# A minibinder against a fungal Kre9/Knh1-like domain

Our starting design was a helical minibinder of 65 residues, lying against a patch of loops on its target, a yeast cell wall synthesis Kre9/Knh1-like N-terminal domain-containing protein from the Fomitopsidaceae.

The target sequence: MPYYSLLCLILTLANALTLDTPSTAWEVGDNTTVNWSSTSEDPSTFALQLYEIYYNQLYTVSDDVATSLGSLTFPVPVVSQGSAWTLRAVNASDTTQAPYAQSGVFGIWAI

The starting binder: LNLIPRNKRDLEENKAKYKEDFKILYKMYLELFSREAADEVVRLYLGAFPLSERDSVMEEVKRAA

Folding the sequences together gives this model.
Amino acid sequence: MPYYSLLCLILTLANALTLDTPSTAWEVGDNTTVNWSSTSEDPSTFALQLYEIYYNQLYTVSDDVATSLGSLTFPVPVVSQGSAWTLRAVNASDTTQAPYAQSGVFGIWAI
Amino acid sequence: LNLIPRNKRDLEENKAKYKEDFKILYKMYLELFSREAADEVVRLYLGAFPLSERDSVMEEVKRAA
């Protein structure tokens, strides 16, 4: 058995960062909390983004989130209402890379 | 078709209407594209519904097709 197969398996198990999908839609002006799970093998920091799938709208909540926090609470930003918002954890130094994690979709209500 | 509720109250008062619109959308995508495309488009519009309700709504939409 080639040891390359064992090395590839070990490397593919190193990334486990998982952003929780918000269970209810957010309202602009409320505080909301994002939760995630991680391991010591995940990147130590990430940028937290809101991304709206239909209109390709991007909002950066924070570009320097410590992965070890496990959660972040912040006011829902003034963004367009929609049903297909998603959370992304990305490499702040190179946003052209695939996200470390992406949540399922959720709604945001604008006033 | 009006697929996105205007706010939480609109959703709560008009759930049946939005579900009927989702059934129309699903059938249209199923005919024009694929089951995978139909599943995905309705899943994206269900983002306005509470997460706990989405599976049952999707089952209802699929049963109607």
């Amino acid at each position: 058995m080639p040891y390359y197969s064992l090395l590839c398996l070990i490397l593919t198990l190193a990334n486990a960062l998982t952003l929780d999908t918000p269970s209810t839609a957010w309202e602009v002006g409320d505080n909301t909390t994002v939760n995630w799970s991680s391991t010591s093998e995940d990147p130590s920091t990430f940028a937290l983004q809101l991304y709206e799938i239909y209109y390709n709208q991007l909002y950066t909540v924070s570009d320097d989130v410590a992965t070890s926090l496990g959660s972040l609470t912040f006011p829902v930003p003034v963004v367009s209402q929609g049903s297909a918002w998603t959370l992304r954890a990305v490499n702040a130094s190179d946003t052209t890379q695939a996200p470390y994690a992406q949540s399922g979709v959720f709604g945001i209500w604008a006033i | 078709l009006n697929l996105i509720p205007r706010n939480k109250r609109d959703l709560e008062e008009n759930k049946a209407k939005y579900k009927e619109d989702f059934k129309i959308l699903y059938k249209m995508y199923l005919e024009l594209f694929s089951r995978e495309a139909a599943d995905e488009v309705v899943r994206l519009y269900l983002g306005a519904f509470p997460l706990s309700e989405r599976d049952s709504v999707m089952e209802e939409v699929k049963r109607a097709a």

Every structure and binding effect here came from a model, and none should be taken as an experimental finding.

On the binder's second helix, Leu44 rested on the target's Ile53, Tyr54, Ala84 and Val105 and made a backbone hydrogen bond to Ser83. Its neighbor Tyr45 leaned on Tyr54, and Gly47 paired backbones with the target's Gly107. The binder's Ala48 and Pro5 both met Trp109. From the third helix, Leu51 lay against the target's Ser23, pairing backbones with it, and Arg54 hydrogen-bonded to the backbone of Val105.

In each round, a script made substitutions in the incumbent, the best binder so far.

## 1. Positions 43 and 48

We began with arginine 43 to leucine and alanine 48 to serine, both in the second helix. Arg43 had grazed the target's Val105, while Ala48 sat against Trp109.

The pair was predicted to boost binding and became the incumbent. Both new residues kept the old contacts, and the binder's Pro5 gained a backbone hydrogen bond to Trp109. That bond may have helped, but neither substitution could be singled out.

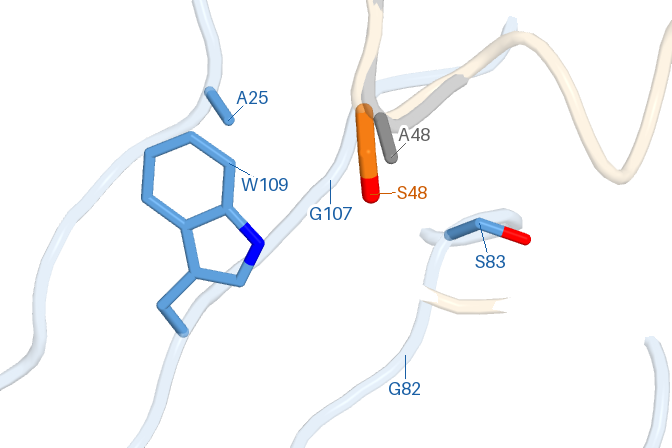
Alanine 48 to serine, with the old side chain in gray, the new one in orange, and target residues including Ser83 and Trp109 in blue. Here and below, any dashes link polar atoms that lie close in one sampled model; a bond that most other predictions lack is treated as absent in the text.

## 2. Positions 6 and 48

Next came arginine 6 to lysine and serine 48 to methionine. Arg6, in a loop, had brushed the target's Gln81, Trp109 and Ala110; Ser48 lay on Trp109.

The predicted effect was positive, and both were carried forward. Lys6 stayed peripheral, but Met48 reached the target's Gln81, Gly82, Ser83 and Gly107 as well as Trp109. Its long, flexible side chain plausibly filled space that serine had left empty, though it was not tested alone.

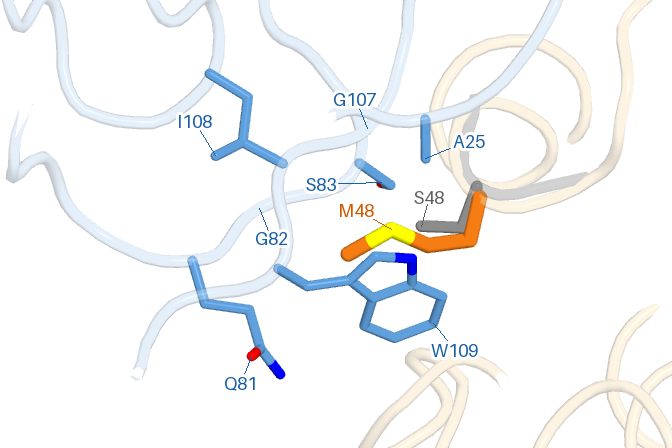
Serine 48 to methionine among the target's Gln81, Gly82, Ser83, Gly107 and Trp109.

## 3. Positions 50 and 54

This round combined proline 50 to glutamine with arginine 54 to valine. The loop proline had skimmed the target's Ser23, and the arginine bonded to the Val105 backbone.

Binding was predicted to diminish sharply, so the incumbent stayed. The model could not place the variant reliably. A valine side chain cannot donate a hydrogen bond, and losing proline may have loosened the turn into the third helix.

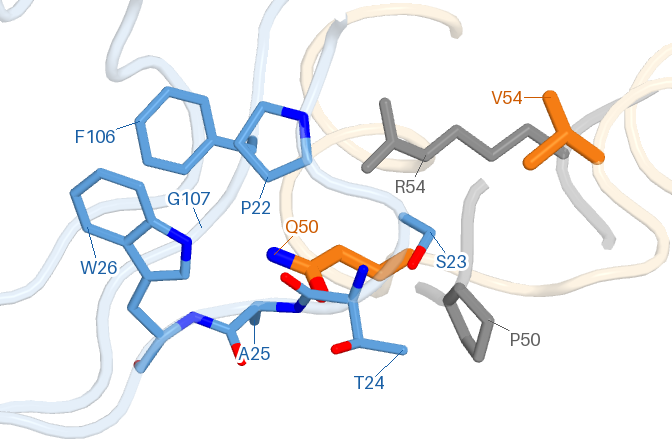
Arginine 54 to valine and proline 50 to glutamine, overlaid on the incumbent's pose near the target's Ser23 and Phe106.

## 4. Positions 44 and 54

Leucine 44 to glutamine came with arginine 54 to histidine. In the incumbent, Leu44 covered the target's Tyr54 and Ala84, and Arg54 held the Val105 backbone.

The predicted effect was strongly negative, and no dependable pose emerged. Glutamine may have been too polar for this largely hydrophobic patch, or histidine too short to reach the backbone.

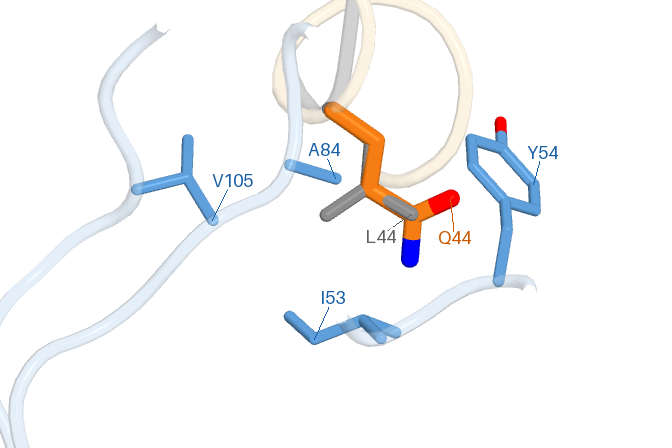
Leucine 44 to glutamine, overlaid on the incumbent's pose beside the target's Ile53, Tyr54, Ala84 and Val105.

## 5. Positions 7 and 45

Here we had asparagine 7 to tyrosine and tyrosine 45 to histidine. Asn7 had sat in a loop at the fringe of the target's Trp109, and Tyr45 against Tyr54.

These were predicted to diminish binding greatly, leaving the binder without a clear placement. Histidine offered less hydrophobic surface, and a bulky ring might have disturbed the loop, but the causes could not be separated.

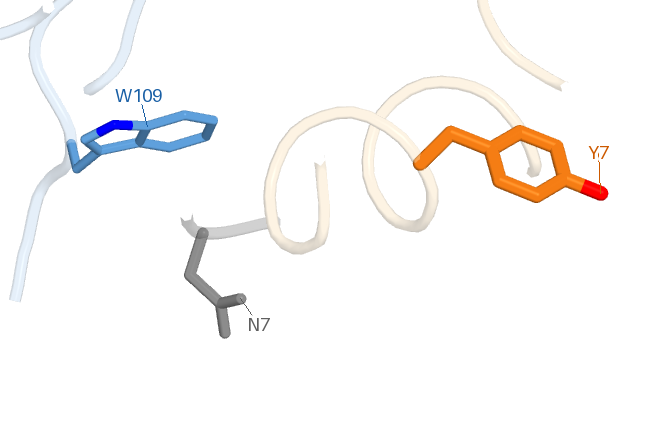
Asparagine 7 to tyrosine, overlaid on the incumbent's pose near the target's Trp109.

## 6. Positions 6 and 54

Lysine 6 to glutamate reversed a charge loosely touching the target's Gln81 and Trp109. Alongside it, arginine 54 to tryptophan replaced the residue bonded to Val105.

Once more the predicted effect was heavily negative and the pose uncertain. Tryptophan can donate a hydrogen bond, but its rigid ring probably could not mimic arginine's reach. The charge reversal may also have contributed.

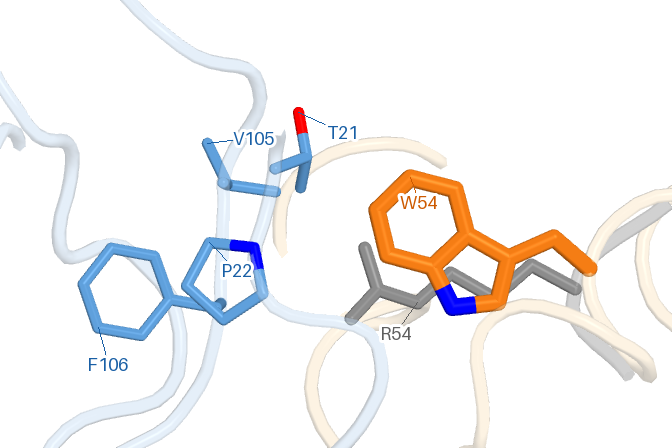
Arginine 54 to tryptophan, overlaid on the incumbent's pose by the target's Thr21, Pro22, Val105 and Phe106.

## 7. Positions 41 and 50

Valine 41 to leucine, in the second helix, was paired with proline 50 to tyrosine. The old residues had only grazed the target, at Tyr54 and Ser23 respectively.

The model predicted binding to diminish severely and found no convincing arrangement. Such faint contacts did not explain the loss, although a second setback without Pro50 suggested that it helped shape the binder.

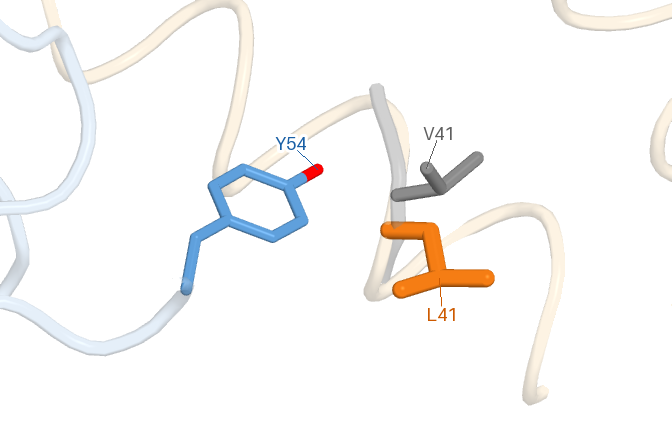
Valine 41 to leucine, overlaid on the incumbent's pose next to the target's Tyr54.

## 8. Positions 43 and 44

Leucine 43 to lysine and leucine 44 to glutamate put charges on the second helix. Leu43 had skirted the target's Val105; Leu44 rested on Tyr54 and Ala84.

The predicted effect was markedly negative. Lys43 remained marginal. Glu44 kept the backbone bond to Ser83, lay against Tyr54 and hydrogen-bonded to it, but lost Ala84. The new bond probably could not repay the cost of drawing a charge out of water.

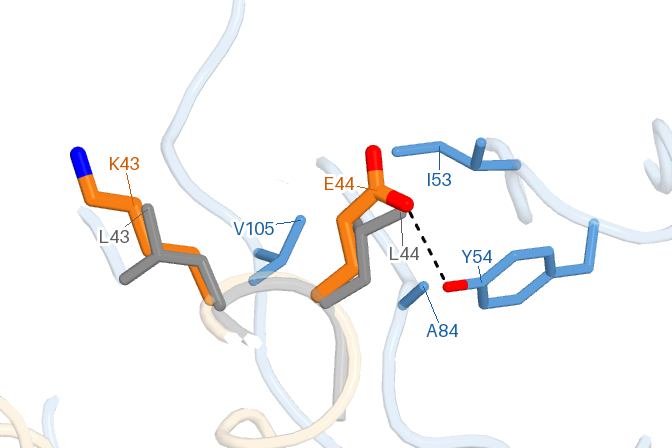
Leucine 44 to glutamate and leucine 43 to lysine beside the target's Ile53, Tyr54, Ala84 and Val105.

## 9. Positions 51 and 54

On the third helix came leucine 51 to methionine and arginine 54 to glutamine. Leu51 had lain on the target's Thr21 and Ser23, with Arg54 bonded to Val105.

Together they were predicted to diminish binding steeply. Met51 preserved leucine's contacts, while Gln54 made no lasting contact, pointing to the missing arginine as the likelier cause. The loss came even though the binder's Lys6 gained a backbone bond to Gln81 and Lys8 a salt bridge with Glu27.

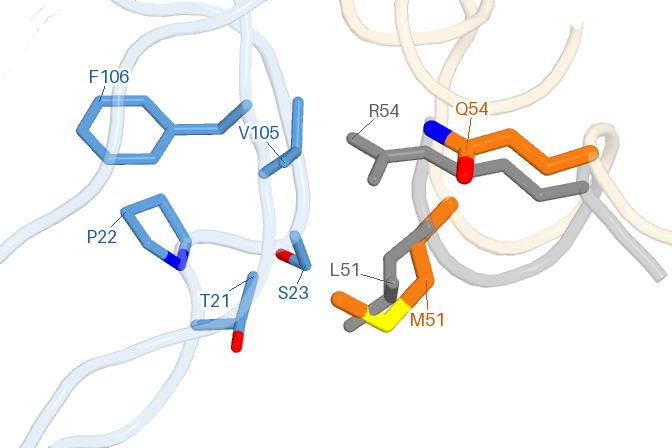
Leucine 51 to methionine and arginine 54 to glutamine near the target's Thr21, Ser23 and Val105.

## 10. Positions 8 and 44

We then had lysine 8 to arginine and leucine 44 to phenylalanine. Lys8, on the first helix, had brushed the target's Glu27 and Trp109, and Leu44 covered Tyr54 and Ala84.

This variant was predicted to boost binding and took over as incumbent. Arg8 formed a salt bridge with Glu27, hydrogen-bonded to the Ala25 backbone and lay on Trp109, all roles that suit its flat, charged tip. Phe44 kept the Ser83 backbone bond and spread across Ile53, Tyr54, Ala84 and Val105, though the binder's Tyr45 came away from Tyr54. Either substitution, or both, could have supplied the gain.

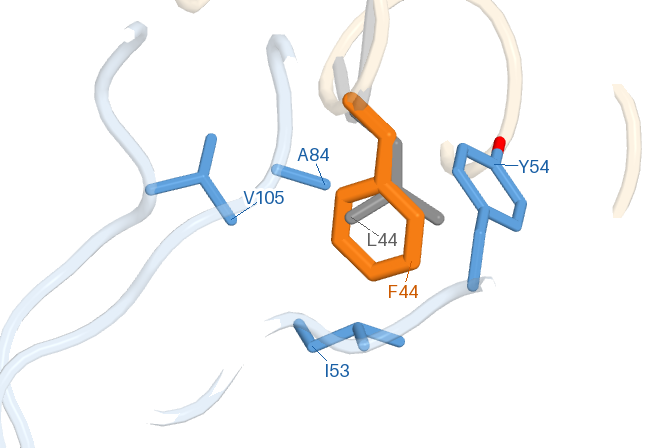
Leucine 44 to phenylalanine against the target's Ile53, Tyr54, Ala84 and Val105.

## 11. Positions 6 and 47

Lysine 6 to arginine accompanied glycine 47 to alanine. Lys6 had hovered near the target's Gln81 and Trp109, and Gly47 paired backbones with Gly107.

The predicted effect was negative, and the incumbent held. Arg6 merely grazed Trp109. Ala47 kept the backbone bond and met Ser83 and Phe106, and the binder's Pro5 and Arg8 also added contacts. But Phe44 lost Ile53 and Val105, and Met48 lost Gln81, as though the extra methyl had nudged the helix aside.

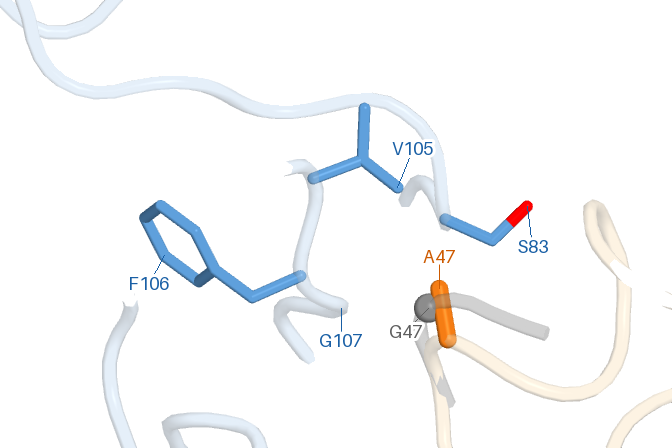
Glycine 47 to alanine by the target's Ser83, Phe106 and Gly107.

## 12. Positions 7 and 44

Asparagine 7 to valine was joined by phenylalanine 44 to tryptophan. Asn7 had just reached the target's Trp109, while Phe44 spanned Ile53, Tyr54, Ala84 and Val105.

Binding was predicted to diminish drastically, with no trustworthy pose. Tryptophan may have outgrown the patch, but replacing Asn7 had accompanied a similar loss before.

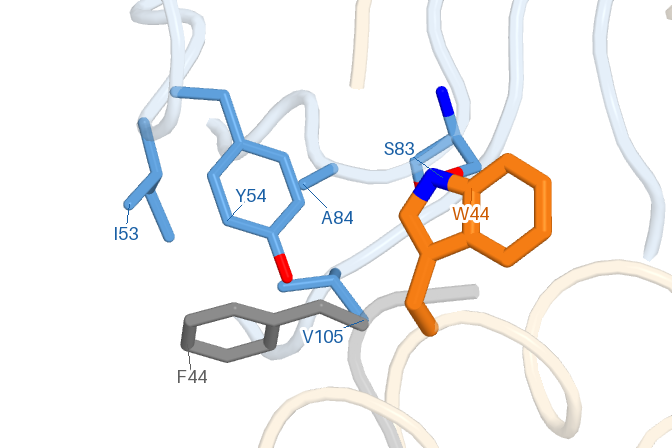
Phenylalanine 44 to tryptophan, overlaid on the incumbent's pose among the target's Ile53, Tyr54, Ala84 and Val105.

## 13. Positions 7 and 47

This round brought asparagine 7 to phenylalanine, at the edge of the target's Trp109, and glycine 47 to valine, where the backbone bonded to Gly107.

The predicted effect was deeply negative, and the model settled on no placement. Branched valine likely crowded the close backbone approach more than alanine had, though the loss of Asn7 again clouded the reading.

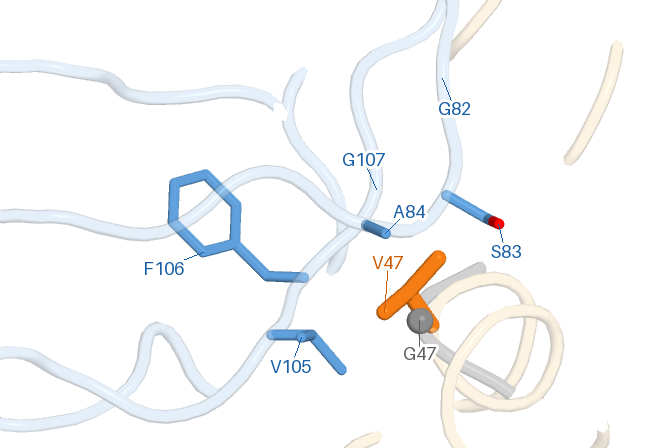
Glycine 47 to valine, overlaid on the incumbent's pose against the target's Ser83, Phe106 and Gly107.

## 14. Positions 4 and 43

Isoleucine 4 to tyrosine came with leucine 43 to valine. The loop residue Ile4 had skimmed the target's Gln81 and Ser83, and Leu43 had skimmed Val105.

The pair was predicted to diminish binding substantially. Val43 stayed marginal, while Tyr4 lay on Gly82 and Ser83 and hydrogen-bonded to their backbones. Meanwhile the binder's Leu11 lost Trp109, and Phe44 lost Ile53 and Val105. New bonds at the rim had apparently come at the expense of hydrophobic packing.

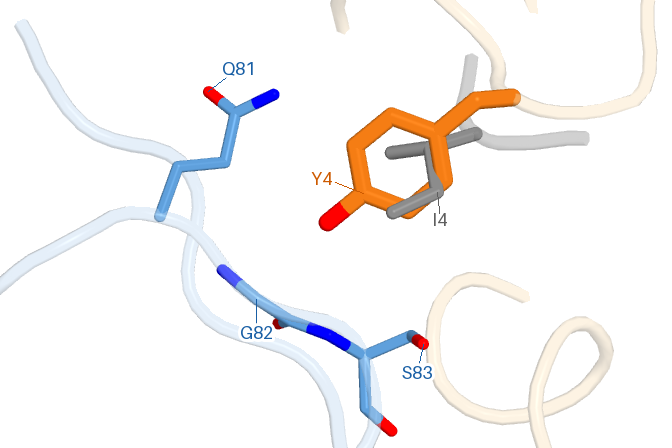
Isoleucine 4 to tyrosine beside the target's Gln81, Gly82 and Ser83.

## 15. Positions 4 and 11

Next were isoleucine 4 to valine and leucine 11 to methionine. Ile4 had lightly met the target's Gln81 and Ser83; Leu11, on the first helix, rested on Trp109.

The predicted effect was sharply negative, with the pose left unresolved. Both substitutions were conservative, and the contacts offered no clear explanation.

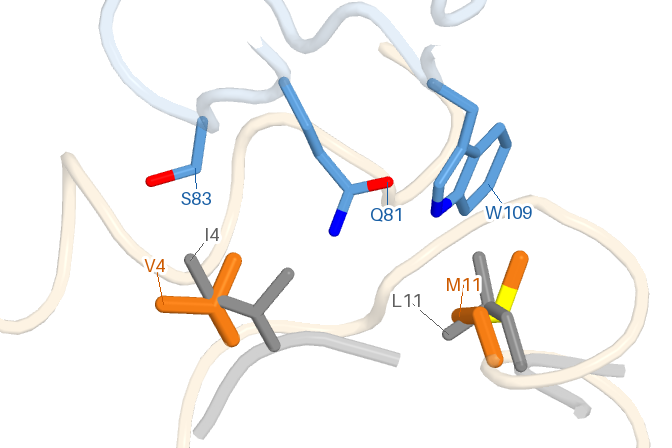
Isoleucine 4 to valine and leucine 11 to methionine, overlaid on the incumbent's pose near the target's Gln81, Ser83 and Trp109.

## 16. Positions 44 and 51

Phenylalanine 44 to asparagine was combined with leucine 51 to tyrosine. Phe44 had covered the patch around the target's Tyr54, and Leu51 lay on Thr21 and Ser23.

The model predicted this to diminish binding. Tyr51 retained leucine's contacts. Asn44 held on to Tyr54, Ala84 and the Ser83 bond and added a hydrogen bond to Tyr54, but gave up Ile53 and Val105. As with glutamate, a polar bond seemed a poor trade for hydrophobic coverage.

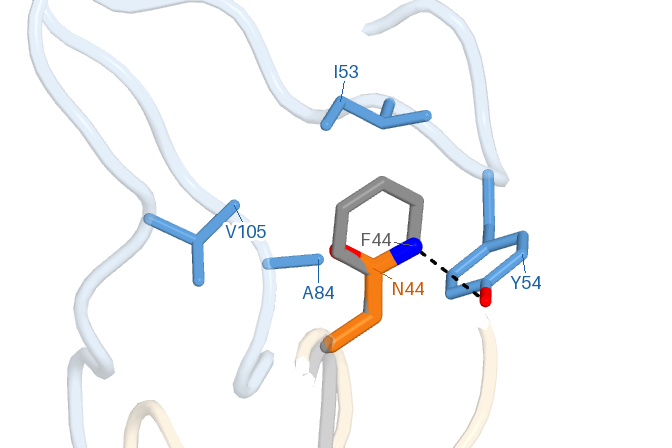
Phenylalanine 44 to asparagine near the target's Ile53, Tyr54, Ala84 and Val105.

## 17. Positions 11 and 51

Leucine 11 to methionine returned, now with leucine 51 to tryptophan. These leucines had rested on the target's Trp109 and on Thr21 and Ser23, respectively.

The predicted effect was strongly negative, and no reliable pose was found. Tryptophan may have been too bulky, but Met11 had now appeared in two such variants, perhaps because it supported Trp109 less firmly than leucine.

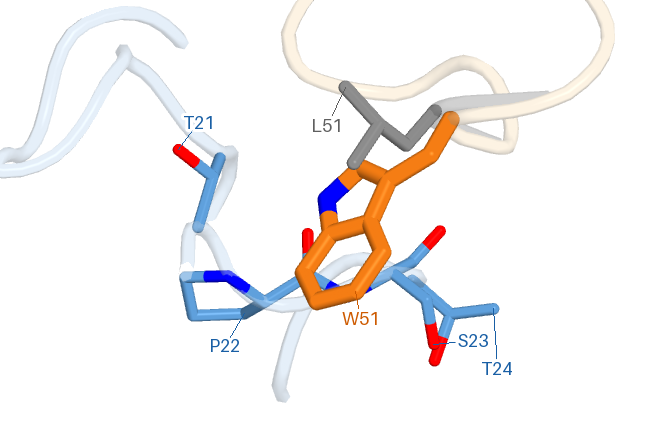
Leucine 51 to tryptophan, overlaid on the incumbent's pose along the target's Thr21, Pro22, Ser23 and Thr24.

## The resulting design and what the target wants

The best design overall came from round 10: LNLIPKNRRDLEENKAKYKEDFKILYKMYLELFSREAADEVVLFYLGMFPLSERDSVMEEVKRAA

It carried Lys6, Arg8, Leu43, Phe44 and Met48. Its interface was modelled with confidence, and it was predicted to bind far better than the starting design.

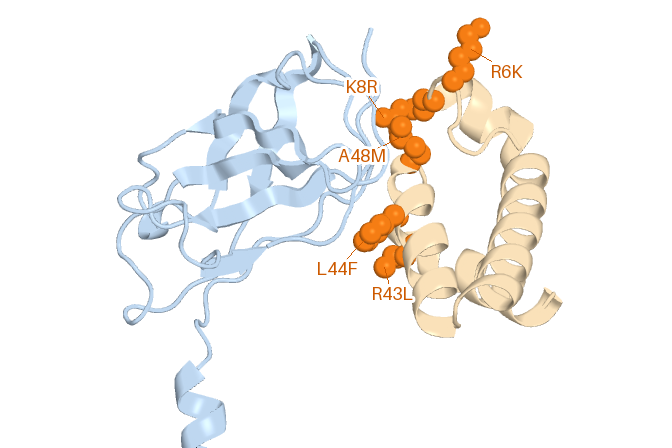
The whole final complex, with the target in pale blue, the binder in pale orange and the side chains that differ from the start as orange spheres.

Substitutions always came in pairs, so these lessons remain inferences. The predictions favored hydrophobic coverage of two areas: the binder's Phe44 over the target's Ile53, Tyr54, Ala84 and Val105, and Met48 with Leu11 around Trp109. They favored arginine at binder position 8, facing Glu27, and at 54, reaching the Val105 backbone. They also favored keeping the backbone bonds from the binder's Pro5 to Trp109, Phe44 to Ser83, Gly47 to Gly107 and Leu51 to Ser23, with position 47 left as glycine and 51 as leucine.

The predictions went against variants with a polar residue or tryptophan at 44, a side chain at 47, methionine at 11, or any tested replacement of Arg54. The same held for replacing the binder's Ile4, Asn7 or Pro50, despite their faint contacts. Extra hydrogen bonds were not favored where they came with a loss of hydrophobic packing.